User: How does a binder grip a surface where exposed tyrosines and leucines lie beside charged side chains? The target is an RCK N-terminal domain-containing protein from Campylobacter sputorum.

Target sequence: MQIIGDRLINYEPLTYTKNPSNLHEHIVFDYDEKNIQLALNSNLKFSLIVNDSYEAIMANALGAKFIIIKNENIIHEIQNLATYYLFDSKIAMIVNDKNDILRAIKLRIDAVIYRRAIKNGNF

Starting minibinder: MSLSEEAQDKIRRKVRRQVDTGADLLRAIGAPPRSRKELKRAVLDELEALFEEHGRQGGFGLFSPETDRKMHAAALEAIRAIRAELRAQ

Predicted structure:
Amino acid sequence: MQIIGDRLINYEPLTYTKNPSNLHEHIVFDYDEKNIQLALNSNLKFSLIVNDSYEAIMANALGAKFIIIKNENIIHEIQNLATYYLFDSKIAMIVNDKNDILRAIKLRIDAVIYRRAIKNGNF
Amino acid sequence: MSLSEEAQDKIRRKVRRQVDTGADLLRAIGAPPRSRKELKRAVLDELEALFEEHGRQGGFGLFSPETDRKMHAAALEAIRAIRAELRAQ
Repeated sequence: MQIIGDRLINYEPLTYTKNPSNLHEHIVFDYDEKNIQLALNSNLKFSLIVNDSYEAIMANALGAKFIIIKNENIIHEIQNLATYYLFDSKIAMIVNDKNDILRAIKLRIDAVIYRRAIKNGNF
Repeated sequence: MSLSEEAQDKIRRKVRRQVDTGADLLRAIGAPPRSRKELKRAVLDELEALFEEHGRQGGFGLFSPETDRKMHAAALEAIRAIRAELRAQ
């Protein structure tokens, strides 16, 4: 399990945006075909917030770094799919405290991202 | 027909990465003292169970049944190869 945003572990900051741009090194946005196309055309480093298995599959195929899932009801199923197909992208859970990390460990999630590591995001 | 040797090698590398990452996680969450070899074996058991469970169902419908079967077989072969490497250590 990878941990992003711990104060003792160096990490690349992530920036939530509704409009992909090269102003930030690693952008995060909601799954949207127009914005994905803009990110790909500009060769941007990006991660996607997804809501179902289809979006997770596409996010992996399109080269997202993290596949961020906010709905805990579906994250275990999508993590199993990602493991079964040996995704290069990492399934990620947004965490705020130790209890969130313990849940992510129980669900065997690839990565946890502290909420503080994502600028401009209100999760 | 089987996947290409390059595709099989790619699958093996990915399975090995999953085993190493899983073993690191098991050590990090605290457990009875276990060697890294024992931790890797536990991850291999979990991965094999996951692959067999979903493989019997034809995967998740992402690929054709034939492609899914080939990928599934290659993943299980990778597990067997890594187990053999582990026993030789």

Model: It has to cover the greasy groups while leaving polar ones a partner or access to water. All structures and outcomes here are computed, from predicted interfaces, rather than measured. Each trial mutates the reference, the best binder so far, and is compared with it.

User: What does L25Y/M71D do?

Model: Binder Leu25, in helix 1, rests against target Ile105, while Met71, in helix 3, grazes target Tyr85. The pair comes out ahead in the prediction and becomes the reference. Tyr25 spans target Leu102, Ile105 and Lys106, and Asp71 has no lasting contact. The broader ring may explain the gain, but neither mutation is tested alone.

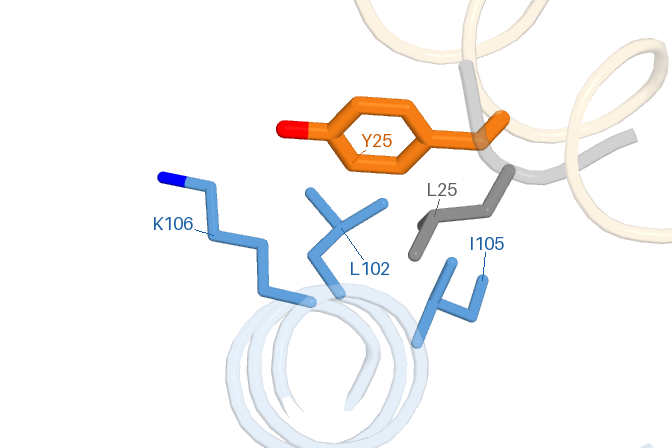
L25Y, with the old binder overlaid on the new pose, shows the old side chain gray, the new orange, and target Leu102, Ile105 and Lys106 blue. Only one of the repeated predictions is pictured each time, with dashes for its possible hydrogen bonds; the description keeps to bonds found in a majority of the models.

User: And D9A/I29E?

Model: In helix 1, Asp9 has no steady partner and Ile29 touches target Leu102. This variant is inferior by the score. Glu29 forms a salt bridge with target Lys106, but binder Lys14 loses one with target Asp110, so rearrangement may offset the new pairing.

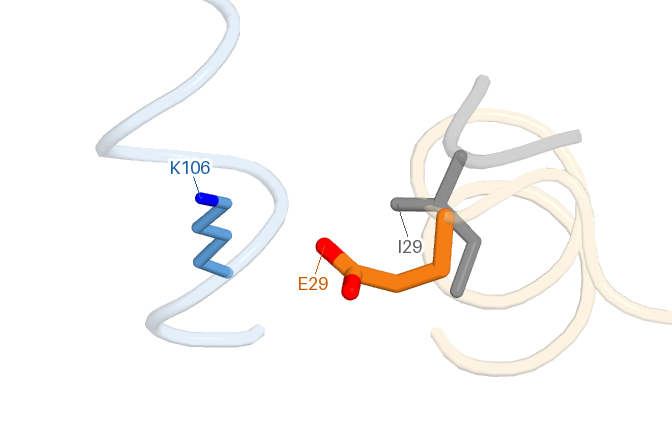
I29E beside target Lys106, with the old binder overlaid on the new pose.

User: What about A28L/F51A/F60S/L62Q?

Model: Binder Ala28 skims target Leu102, and Phe51, in helix 2, meets target Thr83 and Tyr84. Loop residues Phe60 and Leu62 together cover target Ile57, Leu81, Tyr84 and Tyr85. The prediction puts this far behind, with no reliable placement on the target. Removing so much hydrophobic surface is the likely cause.

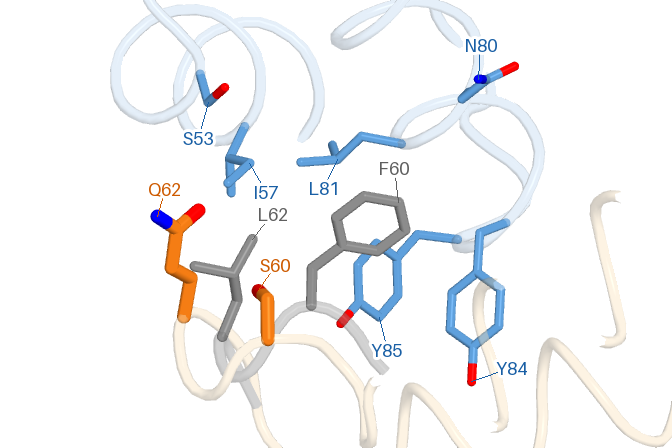
F60S/L62Q overlaid on the earlier pose, near target Ile57, Leu81, Tyr84 and Tyr85.

User: What happens with G59M?

Model: Gly59, in the binder's loop, brushes target Tyr84 and Tyr85. The mutant is far inferior by the score, and its docking is uncertain. In this setting, the loop may need glycine's flexibility or small size.

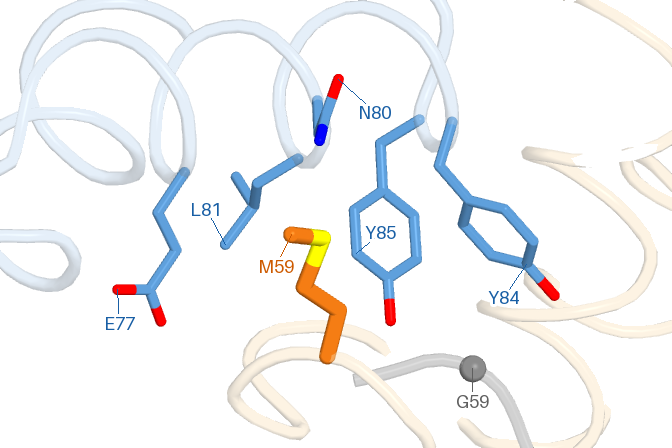
G59M overlaid on the earlier pose, near target Asn80, Leu81, Tyr84 and Tyr85.

User: And H54Q?

Model: His54, in helix 2, lies against target Tyr84. The change comes out far behind in the prediction. Gln54 still touches that tyrosine, so the contacts don't explain the drop, though a ring may fit there better.

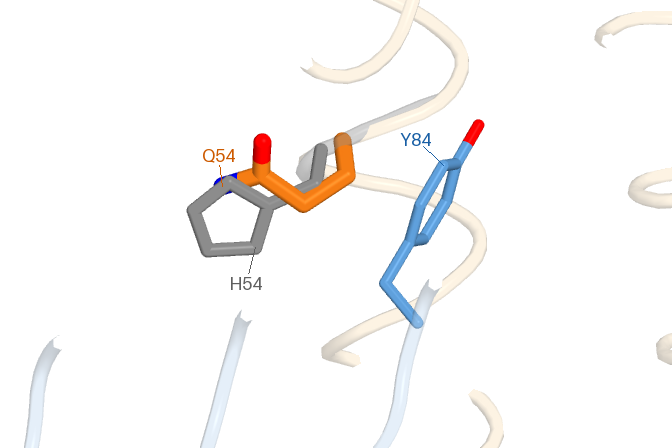
H54Q beside target Tyr84.

User: How does E46P/L50P/F51M/G55P fare?

Model: Binder Glu46 pairs with target Arg108, Leu50 and Phe51 together cover target Asn80, Thr83 and Tyr84, and Gly55 grazes that tyrosine. By the score, the result is far inferior. No dependable complex emerges, plausibly because prolines, lacking a backbone NH, disrupt helix 2.

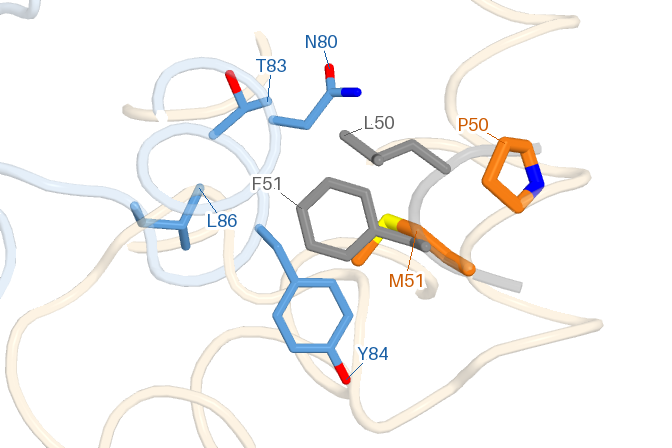
L50P/F51M overlaid on the earlier pose, near target Asn80, Thr83 and Tyr84.

User: What about I29E/F51H/G59M/D68E?

Model: Binder Ile29 touches target Leu102, and Phe51 meets target Thr83 and Tyr84. Gly59 skims the target's Tyr84 and Tyr85, and Asp68, in helix 3, leans on the latter. This set comes out ahead in the prediction and is carried forward.

The pose shifts. Glu29 pairs with target Lys106, His51 hydrogen-bonds to the backbone of target Tyr84, and Glu68 hydrogen-bonds to target Tyr85. Met59 spreads across target Asn80, Leu81, Tyr84 and Tyr85. Since G59M loses alone and I29E loses alongside D9A, the benefit probably depends on the combination.

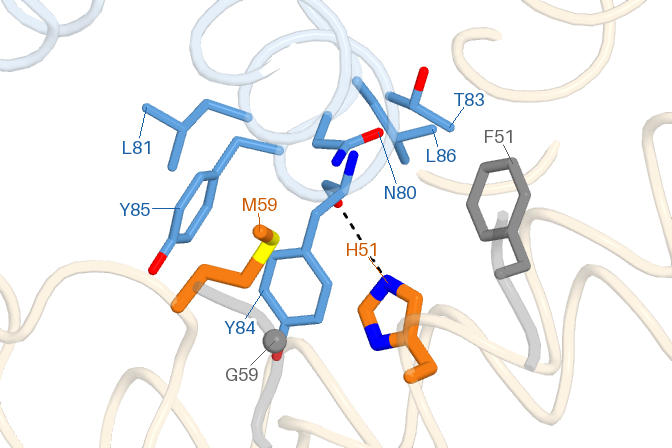
G59M/F51H among target Asn80, Leu81, Thr83, Tyr84 and Tyr85.

User: And R13H/E29H/M59L/L62Y?

Model: Binder Arg13 and Glu29 pair with target Asp88 and Lys106, Met59 covers the tyrosine patch, and Leu62 brushes target Ile57. The variant lands far behind in the prediction. Both salt bridges vanish and Leu59 disengages, which apparently outweighs Tyr62's new packing against target Ile57, Leu81 and Tyr85.

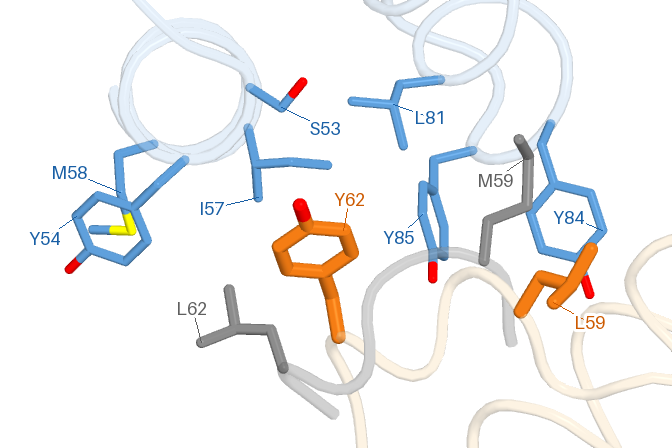
L62Y/M59L near target Ile57, Leu81, Tyr84 and Tyr85.

User: What does R17E/G58D do?

Model: Arg17, in helix 1, hydrogen-bonds to the backbone of target Asp88 and touches target Lys90, while loop residue Gly58 grazes the tyrosines. The pair is far inferior by the score. Glu17 sits near target Asp110, suggesting charge repulsion, and Asp58 finds no stable partner.

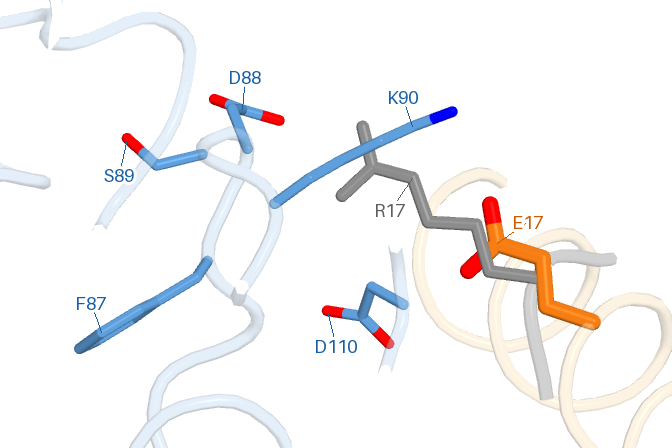
R17E near target Asp88, Lys90 and Asp110.

User: How about G22W/H51W?

Model: Binder Gly22 scarcely reaches target Arg108, and His51 holds target Tyr84. This comes out far behind in the prediction. Trp51 keeps the backbone hydrogen bond and adds target Leu86. Trp22 settles on Arg108, but binder Thr21 loses its hydrogen bonds to that arginine and Tyr25 its packing there, possibly through crowding.

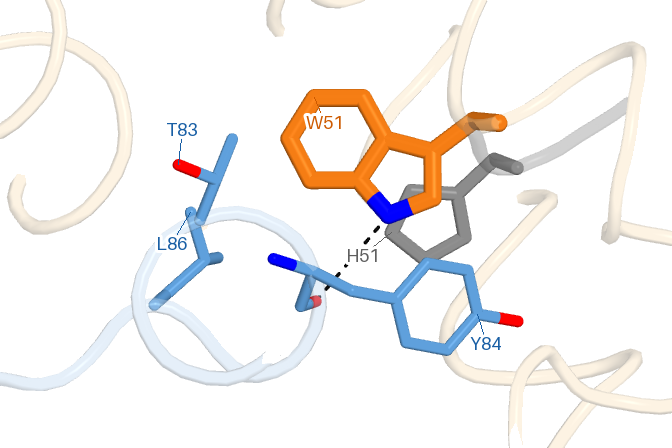
H51W beside target Thr83, Tyr84 and Leu86.

User: And K10L/R17P/G55Y/L62N?

Model: Binder Lys10 touches target Leu86, Arg17 engages target Asp88 and Lys90, and the loop's Gly55 and Leu62 make only glancing contacts. The set is far inferior by the score and cannot be placed reliably. Proline within helix 1 is a plausible culprit, though it is not isolated.

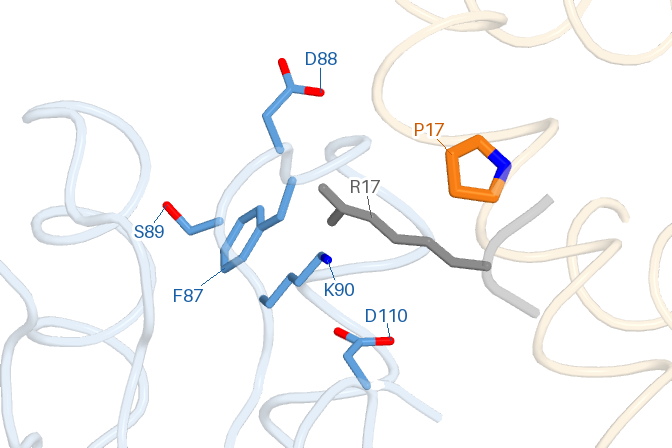
R17P overlaid on the earlier pose, near target Asp88, Lys90 and Asp110.

User: What happens with L50W/M59I?

Model: Binder Leu50 rests on target Thr83 and Tyr84, and Met59 covers the tyrosine patch. In the prediction, the pair falls far behind. Trp50 adds target Asn80, but Ile59 loses steady contact, as Leu59 does. Branched side chains may be unable to follow methionine's flexible reach.

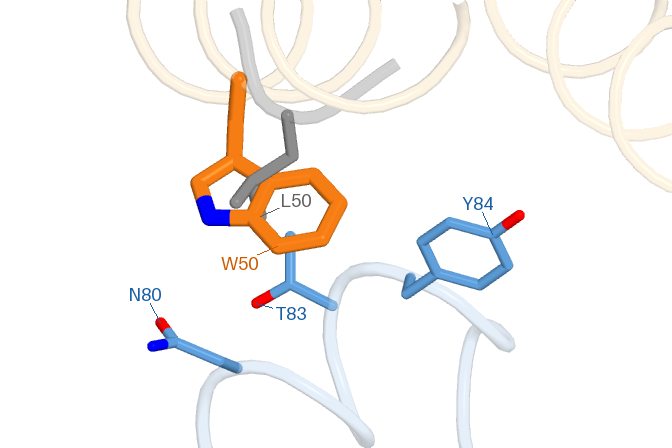
L50W beside target Asn80, Thr83 and Tyr84.

User: And R56P?

Model: Arg56, in the binder's loop, has no regular contact with the target. The mutant is superior by the score and becomes the reference. Pro56 has no partner either, but binder Phe63 gains packing against target Ile57. Proline may steady a useful loop shape.

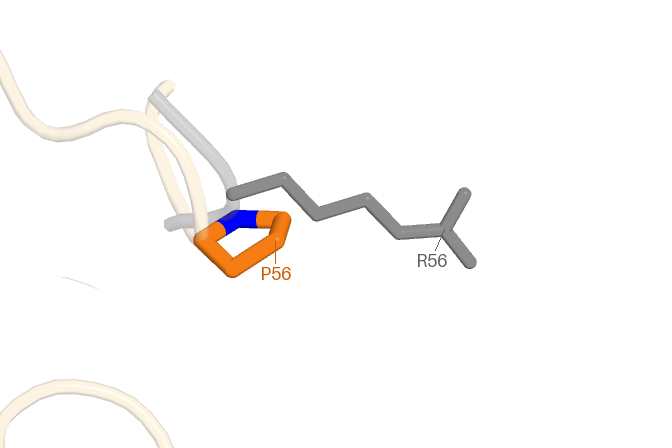
R56P, with no target residue close enough to draw.

User: What about D20L?

Model: Asp20, in helix 1, only brushes target Met1. The change comes out far behind in the prediction. Leu20 finds no partner, while binder Lys10 and Ile11 leave target Leu86 and Arg13 loses target Asp88. The helix seems to resettle, for reasons the local contacts don't reveal.

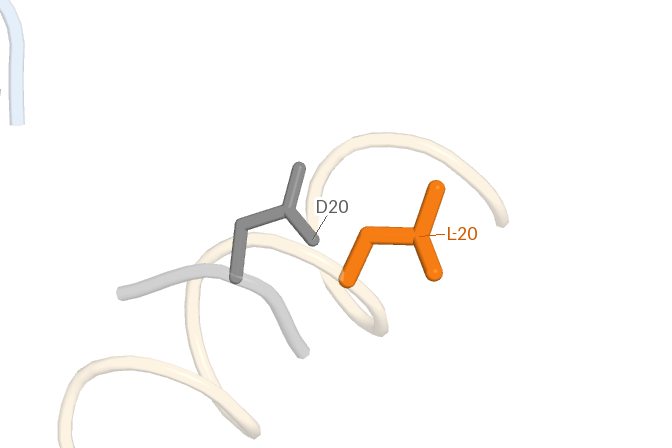
D20L, with the old binder overlaid on the new pose and no target residue close enough to draw.

User: How does Q18K/T21S/Y25L/L50F fare?

Model: Binder Gln18 hydrogen-bonds to target Thr83 and, like Thr21, to target Arg108. Tyr25 lies along target Lys106 and Arg108, and Leu50 against target Thr83 and Tyr84. The prediction comes out about level, so the reference stays. Lys18 and Ser21 preserve the hydrogen bonds, Leu25 touches target Ile105 and Lys106, and Phe50 adds target Asn80. Binder Glu29 loses its salt bridge, so gains and losses may cancel.

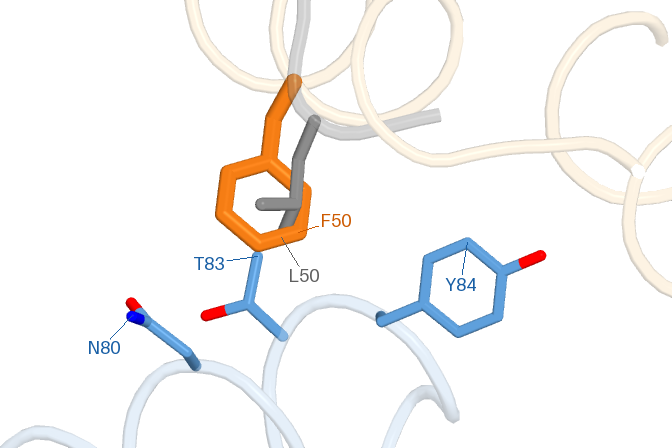
L50F near target Asn80, Thr83 and Tyr84.

User: And H51I?

Model: Binder His51 packs against target Tyr84 and hydrogen-bonds to its backbone. The replacement is far inferior by the score. Ile51 keeps the packing but cannot make that bond, and binder Phe60 loses target Ser53 and Tyr54. A ring with a hydrogen-bond donor probably helps seat this region.

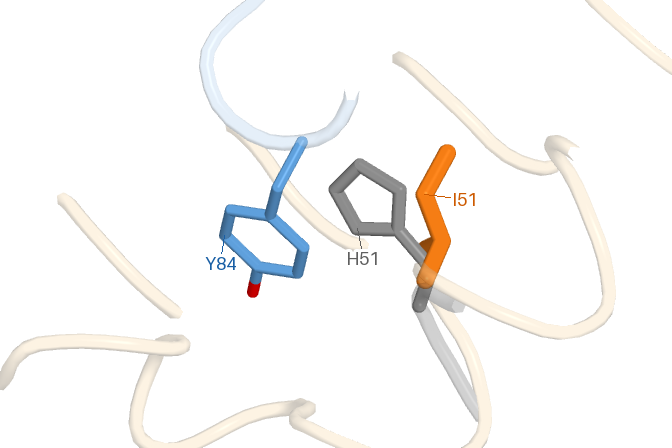
H51I beside target Tyr84.

User: What does R12L/L50F do?

Model: Arg12, in helix 1, lacks a steady partner, and Leu50 meets target Thr83 and Tyr84. The pair is roughly equal by the score and is not kept. Leu12 stays unengaged and Phe50 adds target Asn80, while binder Lys14 and Gln18 lose hydrogen bonds. Position 50 appears to tolerate phenylalanine.

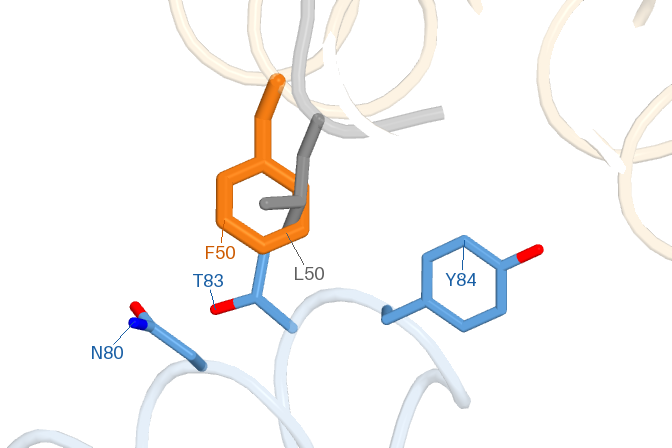
L50F beside target Asn80, Thr83 and Tyr84.

User: How about K14N/E29K/L50I/E68V?

Model: Binder Lys14 hydrogen-bonds to the target backbone at Ala82 and Phe87. Glu29 pairs with target Lys106, Leu50 touches target Thr83 and Tyr84, and Glu68 bonds to target Tyr85. This comes out far behind in the prediction. Ile50 keeps its packing, but Asn14 loses target Ala82, Lys29 disengages and Val68 loses target Tyr85. The missing polar links probably share the blame.

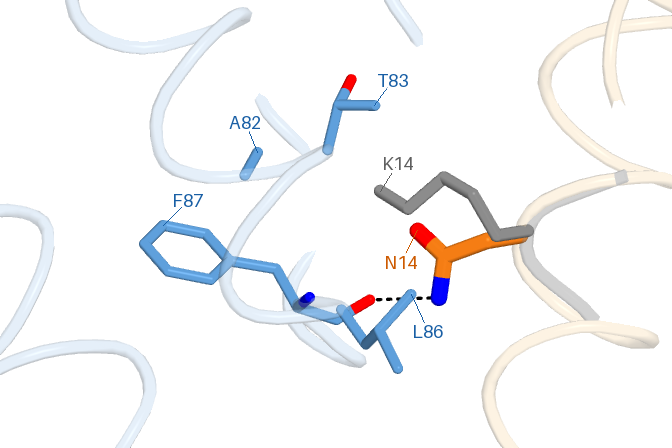
K14N near target Ala82, Thr83, Leu86 and Phe87.

User: And R13Y/Q18D/D24N/L47R?

Model: Binder Arg13 pairs with target Asp88, Gln18 bonds to target Thr83 and Arg108, Asp24 bonds to the backbone of target Met1, and Leu47 touches target Thr83. By the score, the variant is far inferior. Arg47 keeps its contact, but Tyr13 and Asn24 lose theirs and Asp18 merely grazes Thr83, suggesting that helix 1 loses much of its polar grip.

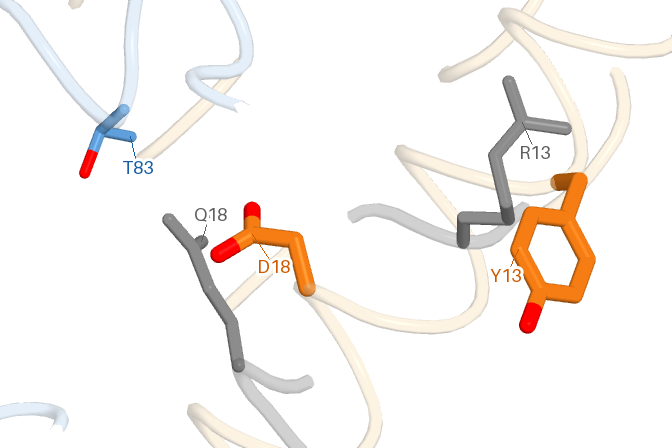
Q18D/R13Y with target Thr83, the old binder overlaid on the new pose.

User: Which design is best overall?

Model: The one carrying L25Y/I29E/F51H/R56P/G59M/D68E/M71D. It comes out far ahead of the start in the prediction, with a confidently modelled interface.

Final sequence: MSLSEEAQDKIRRKVRRQVDTGADYLRAEGAPPRSRKELKRAVLDELEALHEEHGPQGMFGLFSPETERKDHAAALEAIRAIRAELRAQ

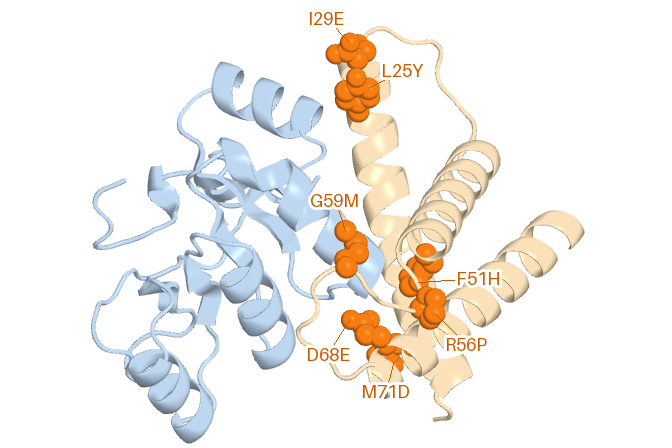
The final complex, with the target pale blue, the binder pale orange and side chains that differ from the start as orange spheres.

User: So what does this target want from a binder?

Model: The predictions favor hydrophobic cover, edged with hydrogen bonds, around target Leu81, Tyr84 and Tyr85. On the binder, that means flexible Met59, histidines at 51 and 54, leucine or phenylalanine at 50, and Glu68 reaching target Tyr85. Binder Phe60 and Phe63 extend the cover to target Ile57, perhaps helped by Pro56.

Along helix 1, they favor long, complementary polar side chains: Arg13 for target Asp88, Lys14 and Arg17 for the target backbone, Gln18 for target Thr83, and Glu29 for target Lys106. Binder Lys10 and Ile11 cover target Leu86, and Tyr25 lies along target Lys106 and Arg108.

They disfavor variants with prolines inside helices, branched residues at 59, an acid at 17, bulk at 22, or the aromatic contacts stripped away. Most of those lessons come from combined mutations, and context matters: even Met59 is favored only together with other changes.